# Mutating a minibinder against a spore coat protein U domain

## The target and its site

The target was a spore coat protein U domain-containing protein from Ramlibacter sp. The sequence used may represent just one of its domains.

Target sequence: MTRLKFTRIASVAAAAALACSFASADTGSMAVSANVVGTCKLVSVPPLPFGTLDQVIAPAVDPTAVNVTYRCTKNTAPATFTVGASNTGTFIGLLANITTPGDTIAYTITWTAPTTGGSGLGTGITAVNVPLSGHMLGASYQNVTAGSYAQAVAVVITP

The binding site was made mostly of strands and loops. The strands supplied T90, F91, I92, L94, A96, T104, A106 and T108. The surrounding loops included G84 to S86, T88, G102, D103, L137, N143, V144, Q151 and A152, while A139 and S140 lay in a helix.

The binder was a helical miniprotein of 65 residues with a proline-rich N-terminal loop.

Starting binder sequence: NPPPPPSIDAAKLTEEEKAAFEKILESDKASAFSKEFGSKGRGLSNEEQLELFKELLKKYEKLLQ

The two are predicted to dock like this:
Amino acid sequence: MTRLKFTRIASVAAAAALACSFASADTGSMAVSANVVGTCKLVSVPPLPFGTLDQVIAPAVDPTAVNVTYRCTKNTAPATFTVGASNTGTFIGLLANITTPGDTIAYTITWTAPTTGGSGLGTGITAVNVPLSGHMLGASYQNVTAGSYAQAVAVVITP
Amino acid sequence: NPPPPPSIDAAKLTEEEKAAFEKILESDKASAFSKEFGSKGRGLSNEEQLELFKELLKKYEKLLQ
């Protein structure tokens, strides 16, 4: 009487083989990230011309308002909007005679500080208007020398 | 090429200083005021330009009596 081998292990191995066929994948997780920084860009900074001044009549001059335009990142509003030395809505400037240096002409620029959040920086996005209004009194220019008068005024926007 | 003309943030003026400025600009002293500010204020800092502007407001307001 020698050994009989018992082979009932096959049924358990078959059940385990069916379970293993669903667990053959090895998977990992890759962290993917990006960062978008809120920004603002000036789109248009047009000239503000006072035009030809009539010293005989010397009227006050209020040119048609000009629109400085900007875009910002979606839902980013400008933190500051600066014209020359001012971020508060009134800038007092001096036009210099660039033909014959000496005389200057005082003027003001007024605006409302922009608070409108952007809609994106794409070229198809409608830029936000910031109307700038100039004002010059007749007495400021009535007694100045002839020539072309100019001032370069920086416009700066920050998010 | 000369430095750019000086400029002022009007919010840094008192109401009395704004009124003085408007009075001077409505007078025959307007050109003299802006010429003196323009010549002396070139190359100064914004703070120094403001101090000068206020000094000139006092000077020219006296000249109007």

All structures and changes in binding described here were predicted by computation, and none was measured. Every mutation was made in the binder, and each mutant was compared with the parent sequence, meaning the best design up to that point.

## S7M

Binder S7 lay in the N-terminal loop and rested against target F91. In the prediction, S7M made the design bind the target better, and the mutant became the parent sequence.

Methionine kept the contact with F91 and also reached target G84, Q151 and V153. Elsewhere, binder F53 came against target I92, while binder P5 left target L94. The long, flexible side chain probably covered surface that serine was too short to reach.

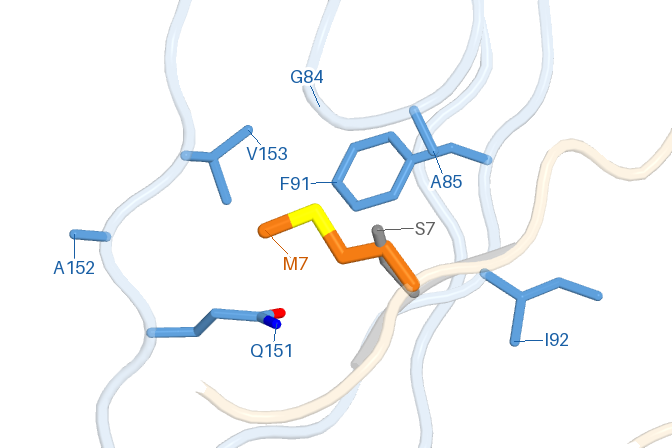
Close-up of S7M near target G84, F91, Q151 and V153, with the old side chain in gray, the new one in orange and target residues in blue. Each close-up shows one of several predicted models, with close polar atoms joined by dashes; the text counts only contacts that most of the models share.

## S34D

Binder S34, in the second helix, made a hydrogen bond through its backbone to target T104. When S34D was modeled, the complex was greatly destabilized, and the parent sequence was kept.

The mutant had no reliable binding pose from which to read contacts. One plausible cause was the negative charge on a short side chain. A carboxylate is costly to shield from water, and it cannot donate a hydrogen bond as the serine hydroxyl can.

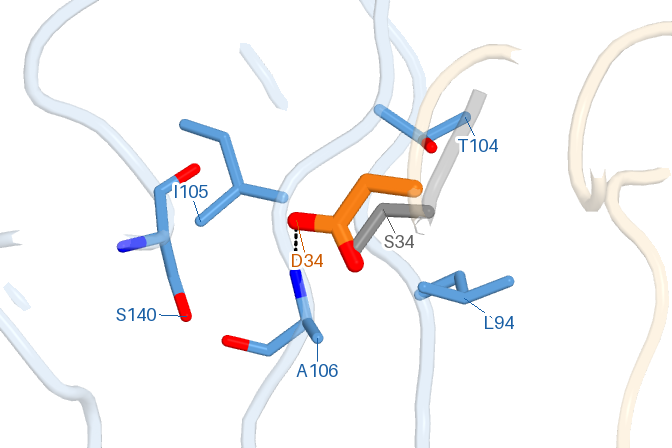
Close-up of S34D with target L94, T104, I105, A106 and S140.

## D9N

Binder D9, in the N-terminal loop, touched target S86 and formed hydrogen bonds with both S86 and T88. Binding was computed for D9N, which hurt it severely, so aspartate stayed.

The model could not place this mutant with confidence. Asparagine is nearly the same size as aspartate, but it lacks the charge and replaces one accepting oxygen with a donating amide nitrogen. The two hydroxyl-bearing target residues probably favored a full carboxylate as their partner.

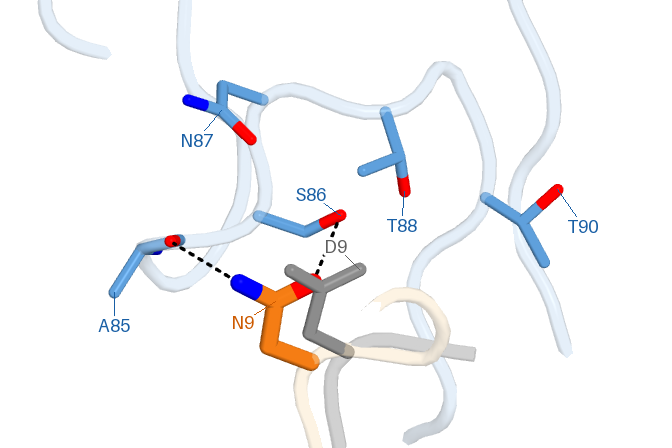
Close-up of D9N with the target segment from A85 to T88 and with T90.

## D9E

D9E lengthened the same binder side chain, the partner of target S86 and T88, by one methylene group. Next to the parent sequence, this mutant was predicted to bind far worse, and it was dropped.

Again no dependable pose emerged. Glutamate preserved the charge, so charge alone was evidently insufficient. Taken together, the two replacements suggested that this target loop required a carboxylate held at just the distance that aspartate provides.

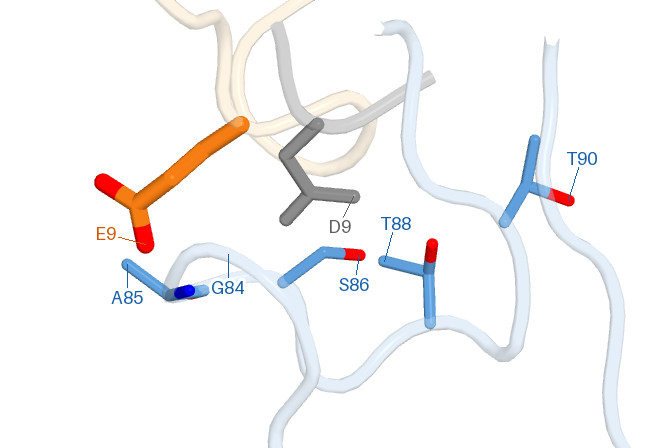
Close-up of D9E with target G84, A85, S86, T88 and T90.

## N46K

Binder N46 sat in the third helix and had no persistent contact with the target. According to the model, N46K likely enhanced binding, and it joined S7M in the parent sequence.

Lysine made no lasting contact either. Elsewhere, the backbone of binder P6 gained a hydrogen bond to target Q151, and binder A10 lost its contact with target I92. These shifts did not clearly explain the result. Lysine generally suits a helix better than asparagine, so an indirect effect on the binder's fold was possible.

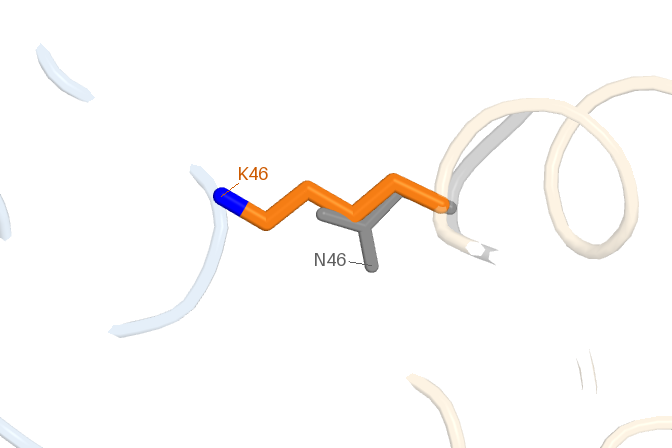
Close-up of N46K, with no target residue near enough to be drawn.

## L13F

Binder L13 lay in the loop leading to the first helix and only grazed target I92. The predicted outcome of L13F was a large loss of binding, and leucine was retained.

No credible pose was found for the mutant. The slight original contact did not account for so large an effect. Perhaps the rigid aromatic ring crowded the binder's own packing and displaced the loop that met the target.

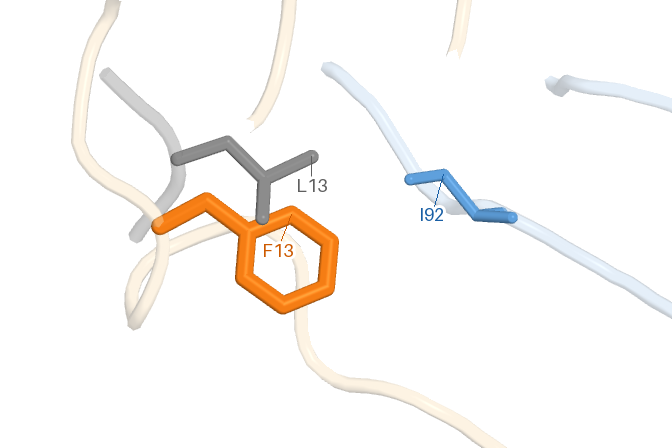
Close-up of L13F with target I92.

## F21I

Binder F21 projected from the first helix and packed against target I92. In the model, F21I made the design bind far worse, so the parent sequence was unchanged.

The mutant's position on the target was uncertain. Isoleucine is also hydrophobic, but it is shorter and branches next to the backbone, which suits a helix less well. It probably could not replace the broad face of the ring in the nonpolar cluster around I92.

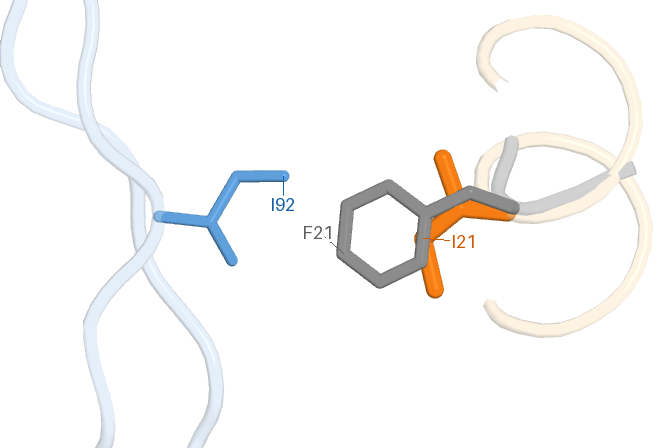
Close-up of F21I with target I92, the mutant laid onto the pose of the parent sequence.

## A10L

Binder A10 lay against target T90, and the two residues shared a backbone-to-backbone hydrogen bond. Modeling A10L gave a much less stable complex, and the mutation was discarded.

No trustworthy pose was obtained. A hydrogen bond between backbones holds two chains close together and can leave little room for a side chain. Leucine may have been too bulky to let the loop lie along the target strand as it did with alanine.

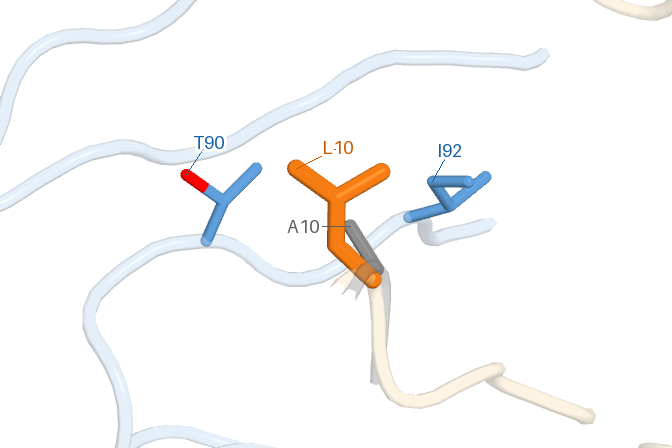
Close-up of A10L with target T90 and I92, the mutant superimposed on the pose of the parent sequence.

## R42W

Binder R42, in the loop between the second and third helices, only brushed target A96. When evaluated in the model, R42W hurt binding badly, and it was not carried forward.

This mutant also lacked a convincing pose, and the marginal contact with A96 offered little explanation. Arginine is flexible and readily solvated, whereas tryptophan is rigid and largely nonpolar. The exchange may have disturbed the binder loop itself.

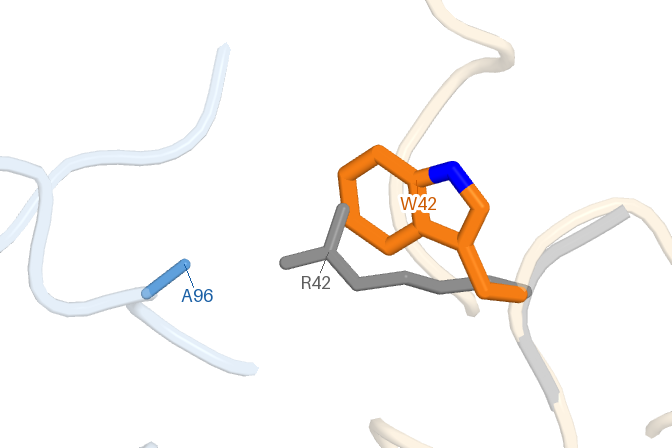
Close-up of R42W with target A96, the mutant overlaid on the pose of the parent sequence.

## M7L

Binder M7 contacted target G84, F91, Q151 and V153, and M7L exchanged it for another hydrophobic residue of similar volume. Compared with the parent sequence, the mutant was predicted to bind much more poorly, so methionine remained.

The model did not settle on a reliable complex. Shape was the likely difficulty, since leucine forks at its gamma carbon where methionine continues as a slender chain. That early branch may have fitted badly beside F91.

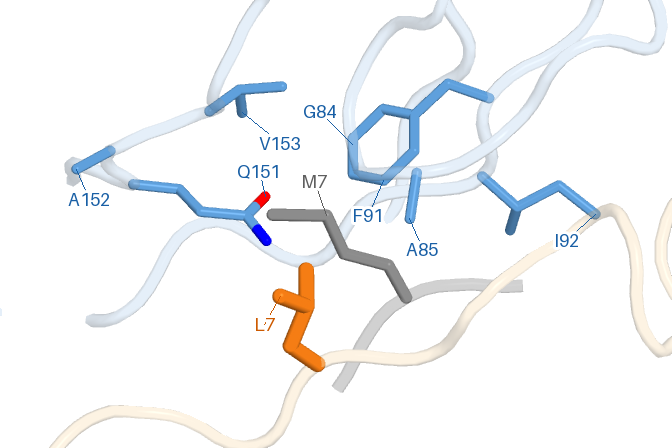
Close-up of M7L with target G84, F91, Q151 and V153.

## M7E

M7E placed an acidic side chain at the same binder position, where methionine touched target G84, F91, Q151 and V153. The model indicated that M7E likely enhanced binding. It entered the parent sequence alongside N46K.

Glutamate still packed against G84 and F91. It gave up V153, but formed hydrogen bonds to Q151 and to the backbone of target A85. Binder A10 regained its contact with target I92, while the backbones of binder P5 and P6 lost hydrogen bonds to Q151.

Like methionine and unlike leucine, glutamate is unbranched at the gamma carbon. Its slim stem probably fitted beside F91 while its tip satisfied the polar groups beyond.

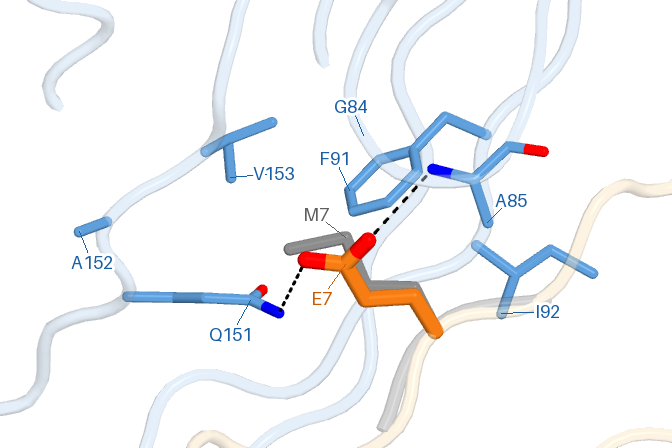
Close-up of M7E with target G84, A85, F91, Q151 and V153.

## A30V

Binder A30, in the second helix, sat against target A139. The computed outcome of A30V was a steep loss of binding, and alanine was kept.

Valine touched both A139 and target S140, but binder L25 lost its contact with target A106. The extra bulk may have wedged the surfaces apart, and valine is also a poorer helix former than alanine. A local gain in contact thus did not mean a better overall fit.

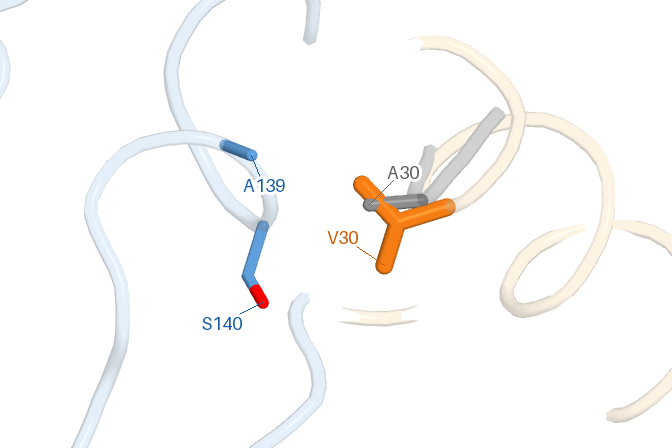
Close-up of A30V with target A139 and S140.

## R42H

R42H replaced the binder arginine that skimmed target A96 with a smaller, mostly uncharged ring. The mutation was predicted to make the design bind worse, so arginine stayed.

Histidine had no stable contact with the target. The side chain of binder S34 gained hydrogen bonds to target T104, so the contacts did not readily explain the decline. Both histidine and tryptophan fell short here, which suggested that the length, flexibility or positive charge of arginine mattered.

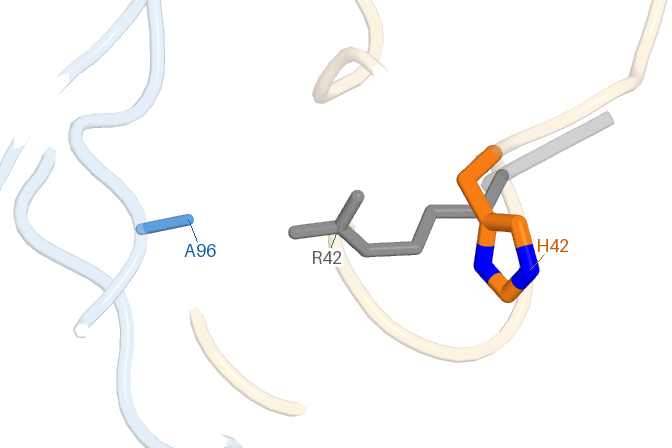
Close-up of R42H with target A96.

## S34Q

S34Q put a longer, neutral side chain on the binder residue whose backbone hydrogen-bonded to target T104. When it was modeled, the stability of the complex was essentially unaffected, and the parent sequence kept its serine.

Glutamine preserved that bond and added hydrogen bonds to the backbones of target T104, A106 and S140, and to the S140 side chain. It also packed against target I105, A106 and S140, and binder L25 reached target L137.

The cost of desolvating and immobilizing a long polar side chain may have canceled these gains. Since glutamine fitted, the earlier result with aspartate was more likely a matter of charge or hydrogen-bonding ability than of size.

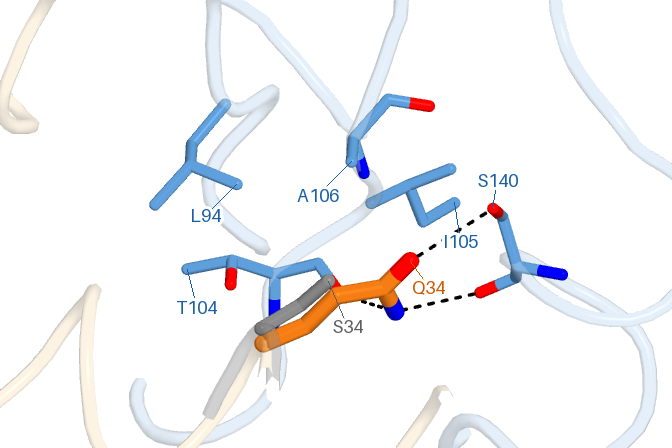
Close-up of S34Q with target T104, I105, A106 and S140.

## S31M

Binder S31, in the second helix, lay just within reach of target A139, S140, N143 and V144. Binding was computed for S31M, which weakened it, and the mutant was set aside.

Methionine packed against N143 and V144, so the new contacts did not explain the loss. Possibly a small hydroxyl-bearing residue suited this partly polar patch better than a long nonpolar one.

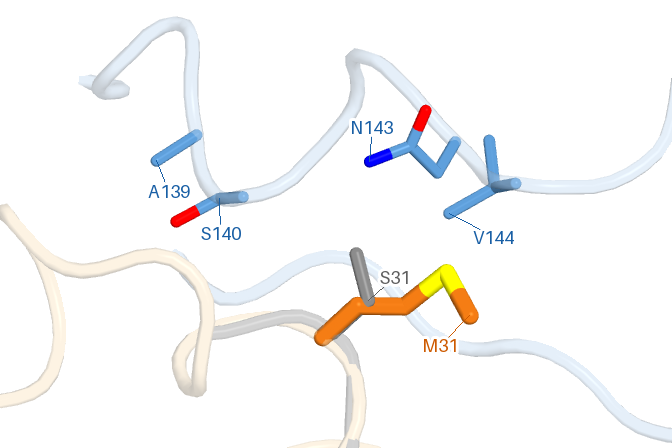
Close-up of S31M with target A139, S140, N143 and V144.

## P6A

Binder P6, the last of the N-terminal run of prolines, rested on target L94. Relative to the parent sequence, the P6A mutant was predicted to bind far worse, and proline was retained.

Alanine scarcely reached L94. Binder D9 gained packing against target T88, and binder S34 gained hydrogen bonds to target T104, but these did not compensate. The proline ring probably both covered L94 and stiffened the loop just before it paired with the target strand.

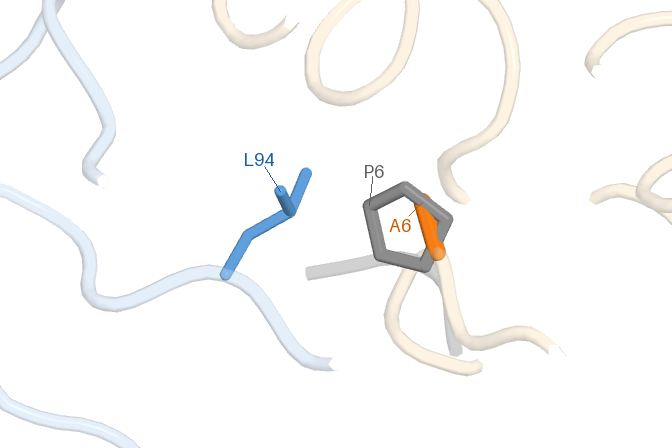
Close-up of P6A with target L94.

## The final design

The best design was the one reached with M7E, which differed from the start by S7E+N46K. It was predicted to bind far better than the starting binder, and its interface was modeled with confidence.

Final binder sequence: NPPPPPEIDAAKLTEEEKAAFEKILESDKASAFSKEFGSKGRGLSKEEQLELFKELLKKYEKLLQ

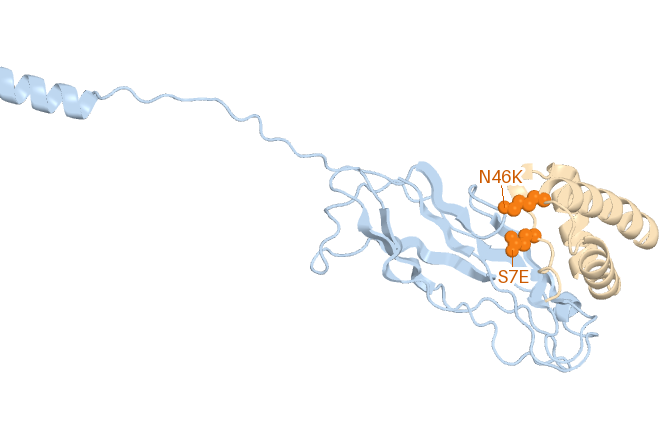
The whole final complex, with the target in pale blue, the binder in pale orange and the side chains that differ from the start as orange spheres.

## What this target wanted from a binder

The predictions favored a binder loop lying closely along the target strand, with backbone hydrogen bonds from binder I8 to target I92 and from binder A10 to target T90. In that loop, they favored proline at position 6 against target L94, aspartate at 9 for target S86 and T88, and a small residue at 10. Position 7 did best with a slender side chain that could pass target F91 and hydrogen-bond to A85 and Q151, as glutamate did.

On the binder helices, the models favored an aromatic ring at position 21 against target I92, alanine at 30 against target A139, serine at 31, and a neutral polar residue at 34 beside target T104. Binder L25 on target A106, F37 on target L94 and the salt bridge from K35 to target D103 also contributed contacts, though these positions were never mutated. At or beyond the edge of the interface, L13, R42 and K46 were preferred for less certain reasons.

The predictions argued against branched hydrophobic replacements at binder positions 7, 10, 21 and 30, rings at 13 and 42, aspartate at 34, and even conservative changes at 9. Overall, they favored a precise match of shape and polarity over added bulk or extra contacts alone.